# A nanobody against the hydrogenase maturation factor HypA

Target, HypA from Bacteroidota (possibly a single domain): MHEFSLASEVVKIAAEEAAKNNARLVSEIAVEVGDLSGVDTGAFQSAMEILSEGSILDKARLNIIRIKGKGFCQSCNLEFEMDHRIDACPVCNSFPSEIRGGYEFRVVSLTIEEVQDETFMIQKHKRS

Starting nanobody (VHH, 112 residues): EVQLVESGGGLVQAGGSLRLSCVASGITFNDYMNAWYRQPPGNERDWVATIIKDIEVYADSVKGRFTVSRDNAKNTLYLQMNSLEPEDTATYYCWDAYNNIWGQGTLVTVSS

The site spans a HypA helix running through S8 to K20, the following loop and strand (N22 to L25), and a second stretch from I50 to I56. It mixes small and aliphatic side chains with charged ones and exposed backbone.

All structures and binding outcomes here are computed predictions, not measurements. Numbering is sequential along each chain rather than by an antibody scheme. Mutations are always in the nanobody, and each variant is built on and compared with the incumbent, the best design up to that point.

## 1. Y32I

Predicted affinity following Y32I decreases relative to the starting nanobody. This CDR1 mutation trades an aromatic ring and its hydroxyl for a branched aliphatic group. Neither sequence docks reliably, so contacts cannot explain the difference.

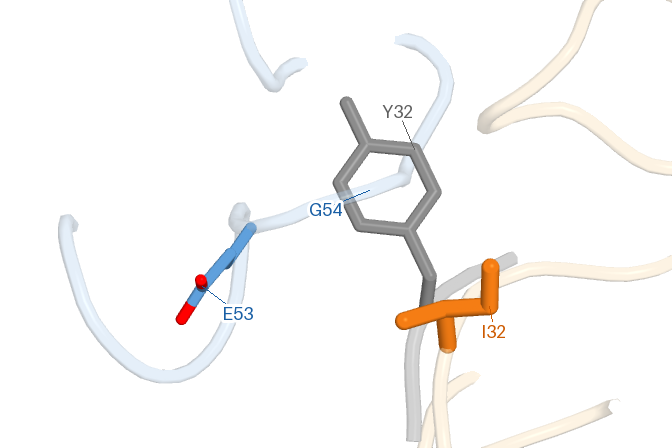
Y32I near target E53 and G54, with the old binder overlaid on the new pose; the old side chain is gray, the new one orange and target residues blue. Only one of the repeated predictions is pictured each time, with dashes for its possible hydrogen bonds; the text counts only contacts that most of the models share.

## 2. Y98H and N100A

With Y98H and N100A, the modelled complex seems more loosely bound. Both CDR3 side chains shrink, and position 100 loses its amide. The placement remains uncertain, and neither mutation can be singled out.

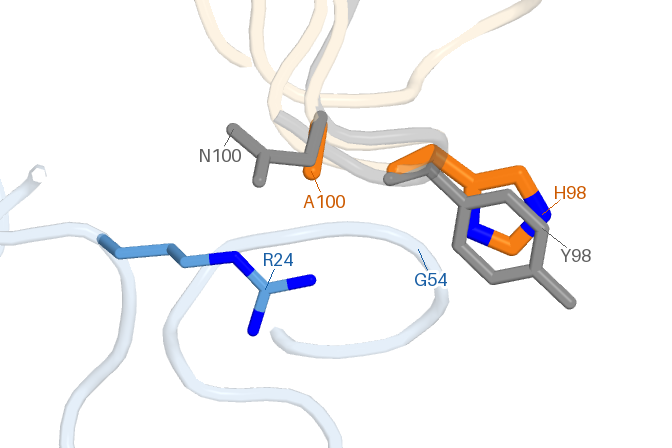
Y98H and N100A near target R24 and G54, with the old binder overlaid on the new pose.

## 3. V57K

V57K yields a looser predicted binder than the incumbent. It puts a long, positively charged side chain into CDR2, but without a dependable pose there is no structural explanation. The starting sequence stays in place.

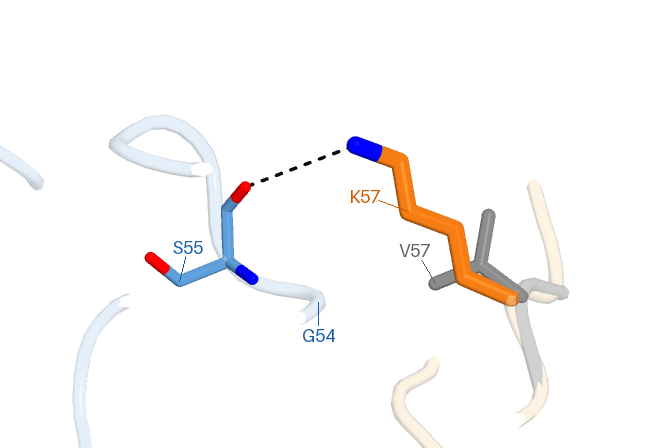
V57K near target G54 and S55, with the old binder overlaid on the new pose.

## 4. W95M

With W95M installed, the nanobody is expected to be a superior binder. A flexible thioether replaces the rigid indole in CDR3, and a credible pose emerges, with M95 against target V115. That contact alone may not explain the gain, since CDR1 and CDR2 also now have defined partners on the target. W95M is carried forward.

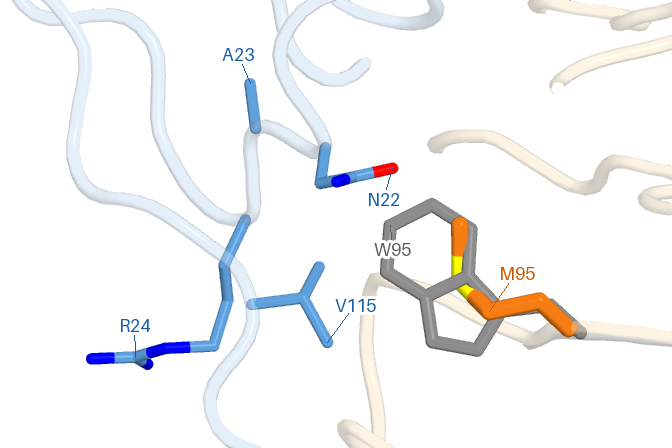
W95M with target N22, A23, R24 and V115.

## 5. Y32G

Consider Y32G, which greatly worsens predicted binding. In the incumbent, the Y32 hydroxyl hydrogen-bonds to the backbone of target R24, while the residue rests against target S55 and I56 and makes backbone-to-backbone bonds with target G54 and I56. With glycine, the pose becomes unreliable. Tyrosine probably matters because it ties two stretches of the target together.

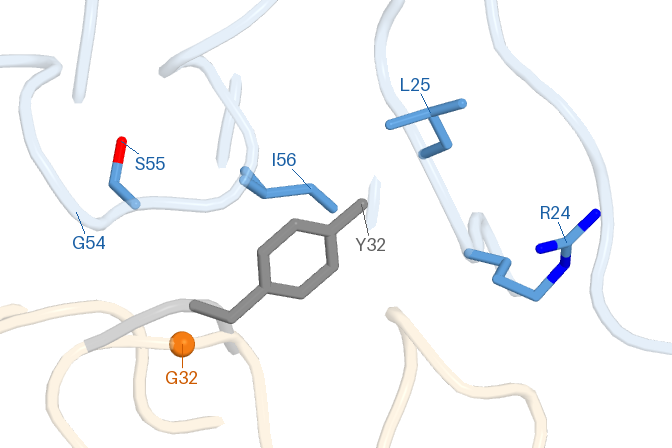
Y32G with target R24, L25, G54, S55 and I56.

## 6. Y32D and V57K

Given Y32D and V57K, computed binding drops sharply. No convincing pose remains. Aspartate is too short to stand in for the tyrosine spanning target R24 and I56. Lysine replaces a valine that touches target E16, and any attraction to that acid fails to rescue the pair. Their shares of the loss are unknown.

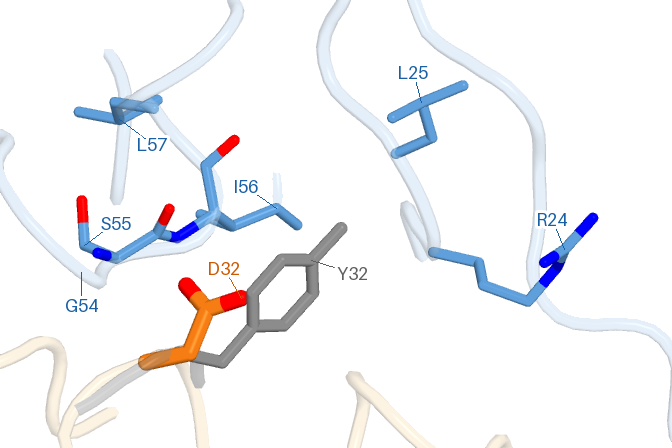
Y32D with target R24, L25 and G54 to L57, with the variant overlaid on the earlier pose.

## 7. M33F

Following M33F, predicted affinity decreases steeply. In CDR1, M33 lies against target I56, and with phenylalanine the nanobody no longer docks clearly. Both residues are hydrophobic, so shape is the likely issue: methionine can bend into a space that a rigid ring may not fit.

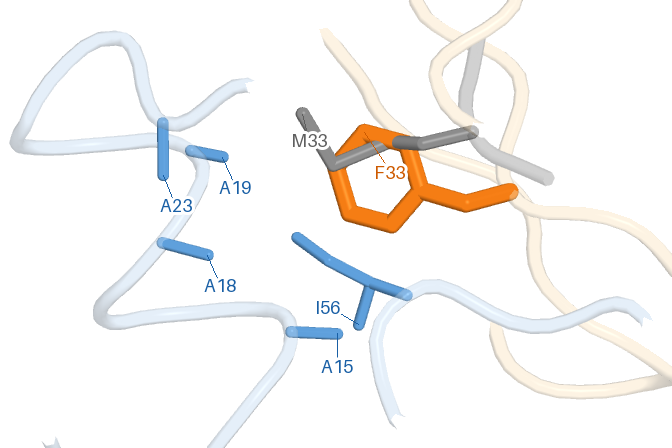
M33F with target A15, A18, A19, A23 and I56.

## 8. Y32A

With Y32A, the modelled complex seems far more loosely bound. Alanine avoids the extra backbone flexibility of glycine, yet the pose still dissolves. This points to the tyrosine side chain itself, with its bond to target R24 and its packing near target S55 and I56.

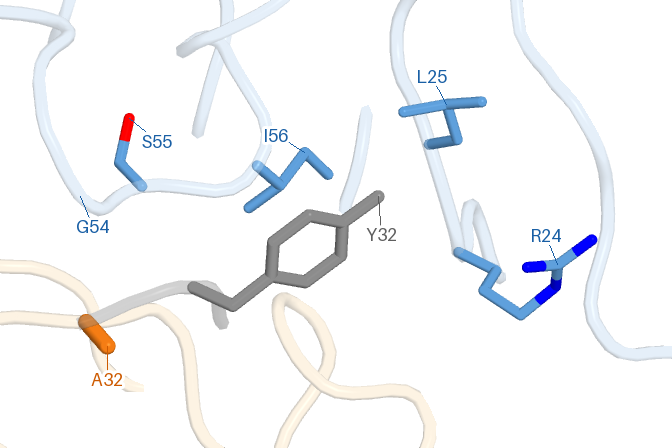
Y32A with target R24, L25, G54, S55 and I56.

## 9. A97M

A97M gives a looser predicted binder than the incumbent. In CDR3, A97 only grazes target A23 and R24. Methionine might have extended that contact, but the placement becomes uncertain instead, suggesting that there is little room here.

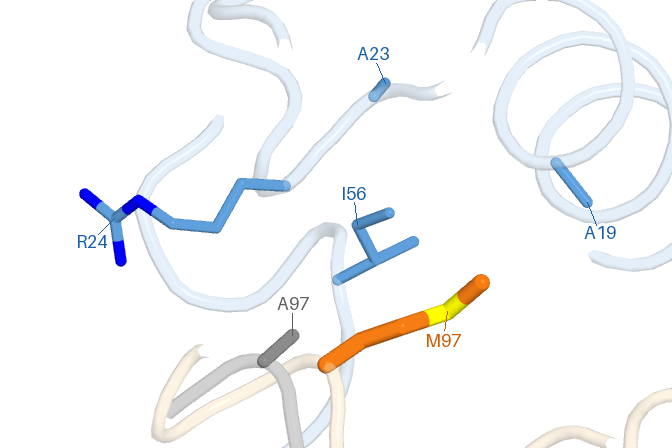
A97M with target A19, A23, R24 and I56.

## 10. M33Q and I55G

With M33Q and I55G installed, the nanobody is expected to be a far inferior binder. Glutamine makes the contact with target I56 polar, while glycine removes the CDR2 side chain that covers target V11 and K12. The pose does not hold. Lost hydrophobic packing is a plausible cause, though the two effects cannot be separated.

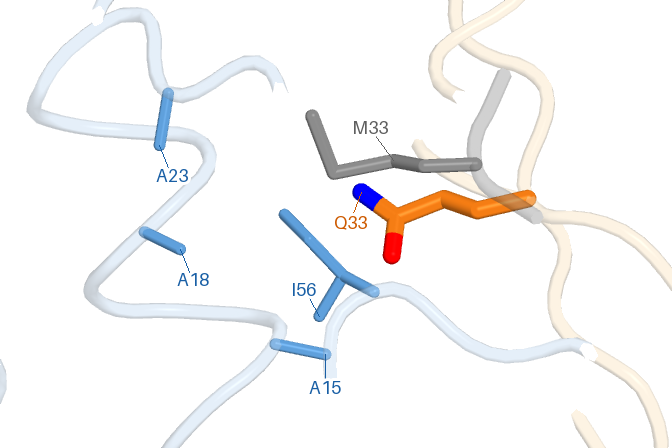
M33Q with target A15, A18, A23 and I56.

## 11. Y32I and N100D

Consider Y32I with N100D, a pair that greatly worsens predicted binding. N100 sits against target R24, so aspartate could in principle form a salt bridge. However, isoleucine cannot make the hydroxyl bond from Y32 to the backbone of that arginine, and no reliable pose survives. The effect of N100D alone remains unknown.

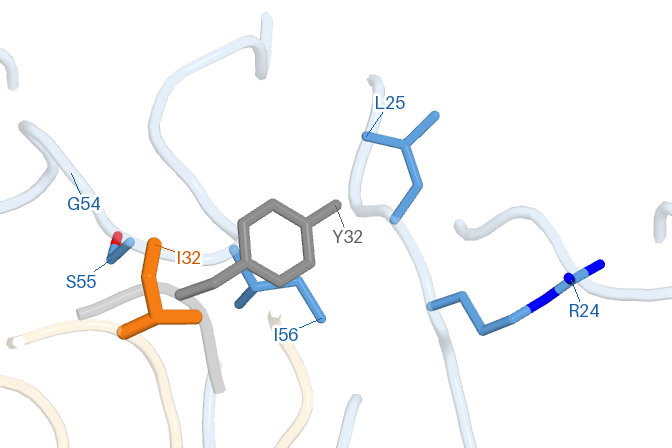
Y32I with target R24, L25, G54, S55 and I56.

## 12. V57G

Given V57G, computed binding rises. Valine presses against target E16, whereas glycine only brushes it, and the pose shifts. Nanobody M33 gains contacts with target A18 and A19, and nanobody T50 with target A15. Meanwhile, nanobody Y37 leaves target N22 and nanobody W102 leaves target V115.

Removing bulk probably lets the nanobody settle onto the alanine-rich face of the helix, which also fits the poor showing of lysine here. V57G joins W95M in the incumbent.

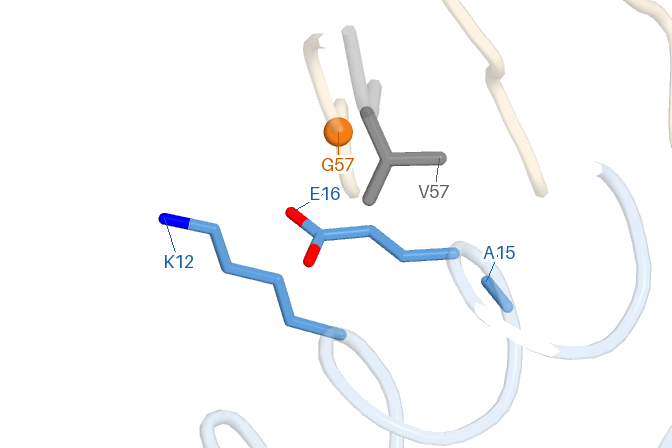
V57G with target K12, A15 and E16.

## 13. I52V and M95W

Following I52V and M95W, predicted affinity increases greatly. In CDR2, I52 contacts target V11, A15, S55 and L57, while the shorter valine touches only A15. M95 has no consistent partner by now, whereas the restored tryptophan lies against target N22 and R24.

Nanobody Y37 regains target N22, and the backbones of nanobody A97 and Y98 now hydrogen-bond to target R24. Nanobody Y32 gives up its backbone bond to target G54.

A smaller residue at 52 may ease the fit while the broad indole supports CDR3, but neither mutation is tested alone on this incumbent. Since methionine is favored in the starting sequence, the preference at 95 appears to depend on context. Both mutations are carried forward.

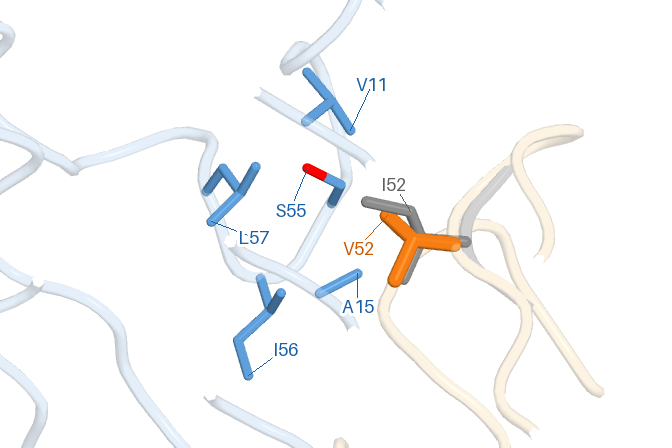
I52V with target V11, A15, S55, I56 and L57.

## 14. N100G

With N100G, the modelled complex seems much more loosely bound. N100 rests against target R24, and glycine keeps no lasting contact with the target. The cost may come from the lost packing, or from a more flexible CDR3 just where its backbone bonds to that arginine.

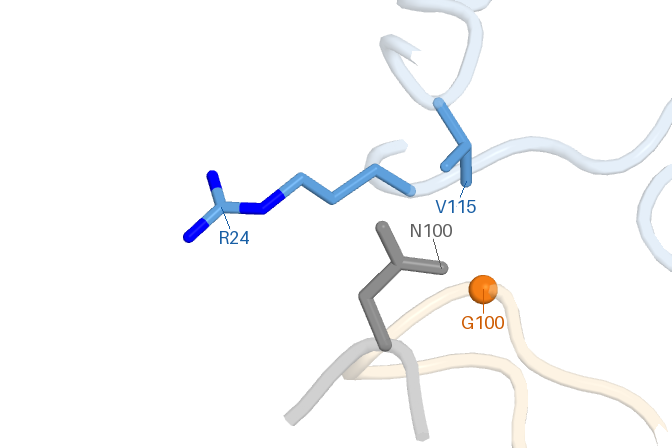
N100G with target R24 and V115.

## 15. Y32V

Y32V produces a far looser predicted binder than the incumbent. Y32 now lies against target R24, S55 and I56 and bonds to the backbones of R24 and I56. With valine, the docking is unresolved. As with isoleucine, hydrophobicity seems insufficient without the reach and hydroxyl of tyrosine.

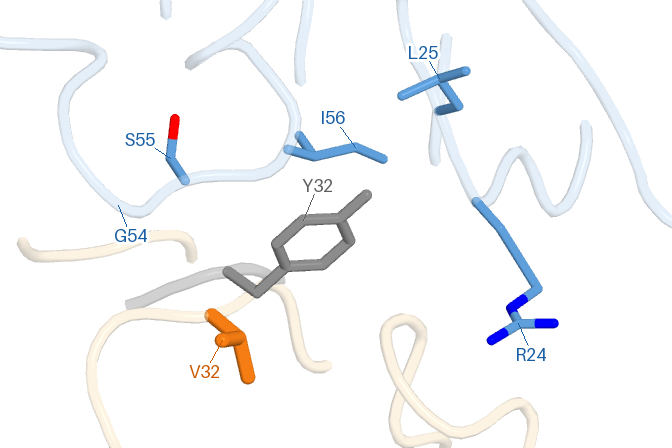
Y32V with target R24, L25, G54, S55 and I56, with the variant overlaid on the earlier pose.

## 16. K53M and N99F

With K53M and N99F installed, the nanobody is expected to be a much inferior binder. In CDR2, K53 hydrogen-bonds to the backbone of target I50 and E53 and lies along target L51 and S55. Methionine keeps much of that length but lacks the amino group. Phenylalanine adds bulk in CDR3, where N99 just skims target R24. Either could account for the loss of a defined pose.

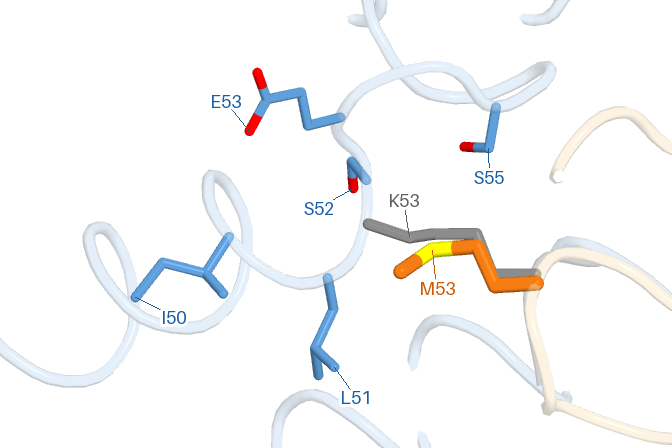
K53M with target I50 to E53 and S55, with the variant overlaid on the earlier pose.

## 17. A97H

Consider A97H, which greatly worsens predicted binding. A97 bonds to target R24 through its backbone, and with histidine the pose is no longer trustworthy. Together with A97M, this suggests that a larger side chain, polar or not, obstructs the close approach of CDR3.

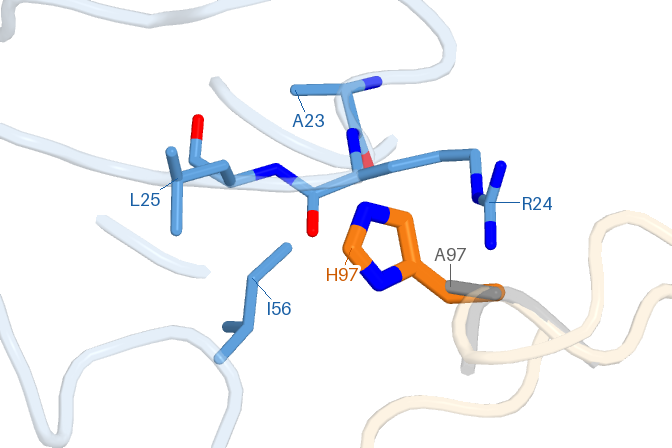
A97H with target A23, R24, L25 and I56, with the variant overlaid on the earlier pose.

## 18. K53A

Given K53A, computed binding drops sharply. Alanine can neither bond to the backbone of target I50 and E53 nor stretch along target L51 and S55, and the nanobody loses its clear placement. This single mutation isolates the lysine, whose amino group probably engages carbonyls at the end of a target helix.

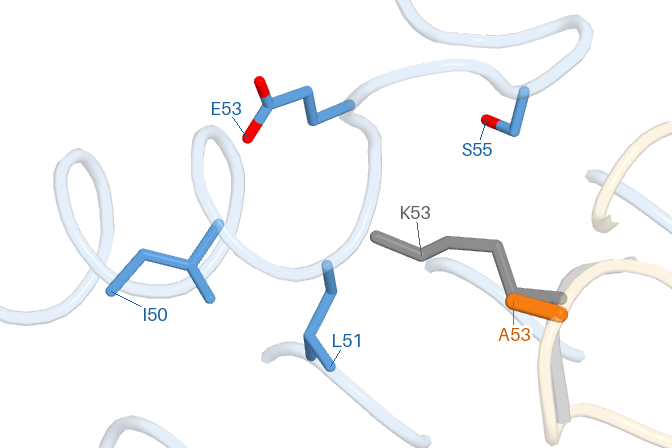
K53A with target I50, L51, E53 and S55, with the variant overlaid on the earlier pose.

## The best design

The best design overall is variant 13: EVQLVESGGGLVQAGGSLRLSCVASGITFNDYMNAWYRQPPGNERDWVATIVKDIEGYADSVKGRFTVSRDNAKNTLYLQMNSLEPEDTATYYCWDAYNNIWGQGTLVTVSS

It differs from the start only by I52V and V57G, since position 95 has returned to tryptophan. It is predicted to bind far better than the start, with a confidently modelled interface.

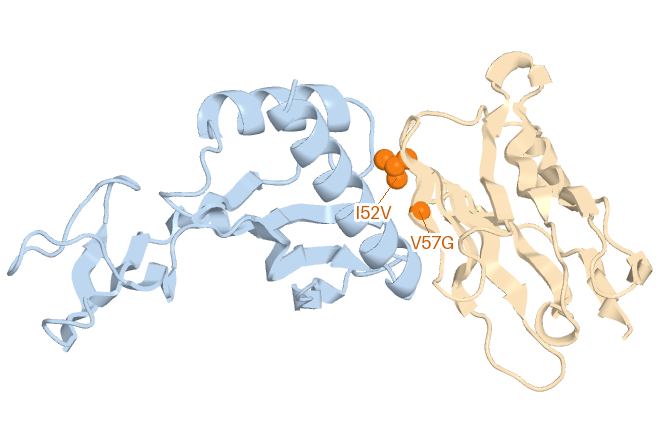
The whole final complex, with the target pale blue, the binder pale orange and the positions that differ from the start as orange spheres.

## What HypA wants from a binder

The predictions favor side chains that reach exposed target backbone: tyrosine at nanobody position 32, bridging target R24 and I56, and lysine at 53, bonding to target I50 and E53.

Against the target helix, they favor flexible methionine at 33, over target A18, A19 and the nearby I56, and glycine at 57, beside target E16. Nanobody T50 and V52 meet target A15, and nanobody I55 covers target V11 and K12, although none of these three is tested alone.

Around target N22 and R24, they favor a close-fitting CDR3, with a small alanine at 97, asparagine at 100 and, in the company of V52 and G57, tryptophan at 95. The nanobody framework contributes as well, though it is never mutated: Y37 bonds to target A19 and N22, W47 covers target E16, A19 and K20, and W102 touches target N22.

The predictions argue against small or aliphatic replacements for nanobody Y32, trimming K53 or N100, a rigid ring at 33, and added bulk at 57 or 97.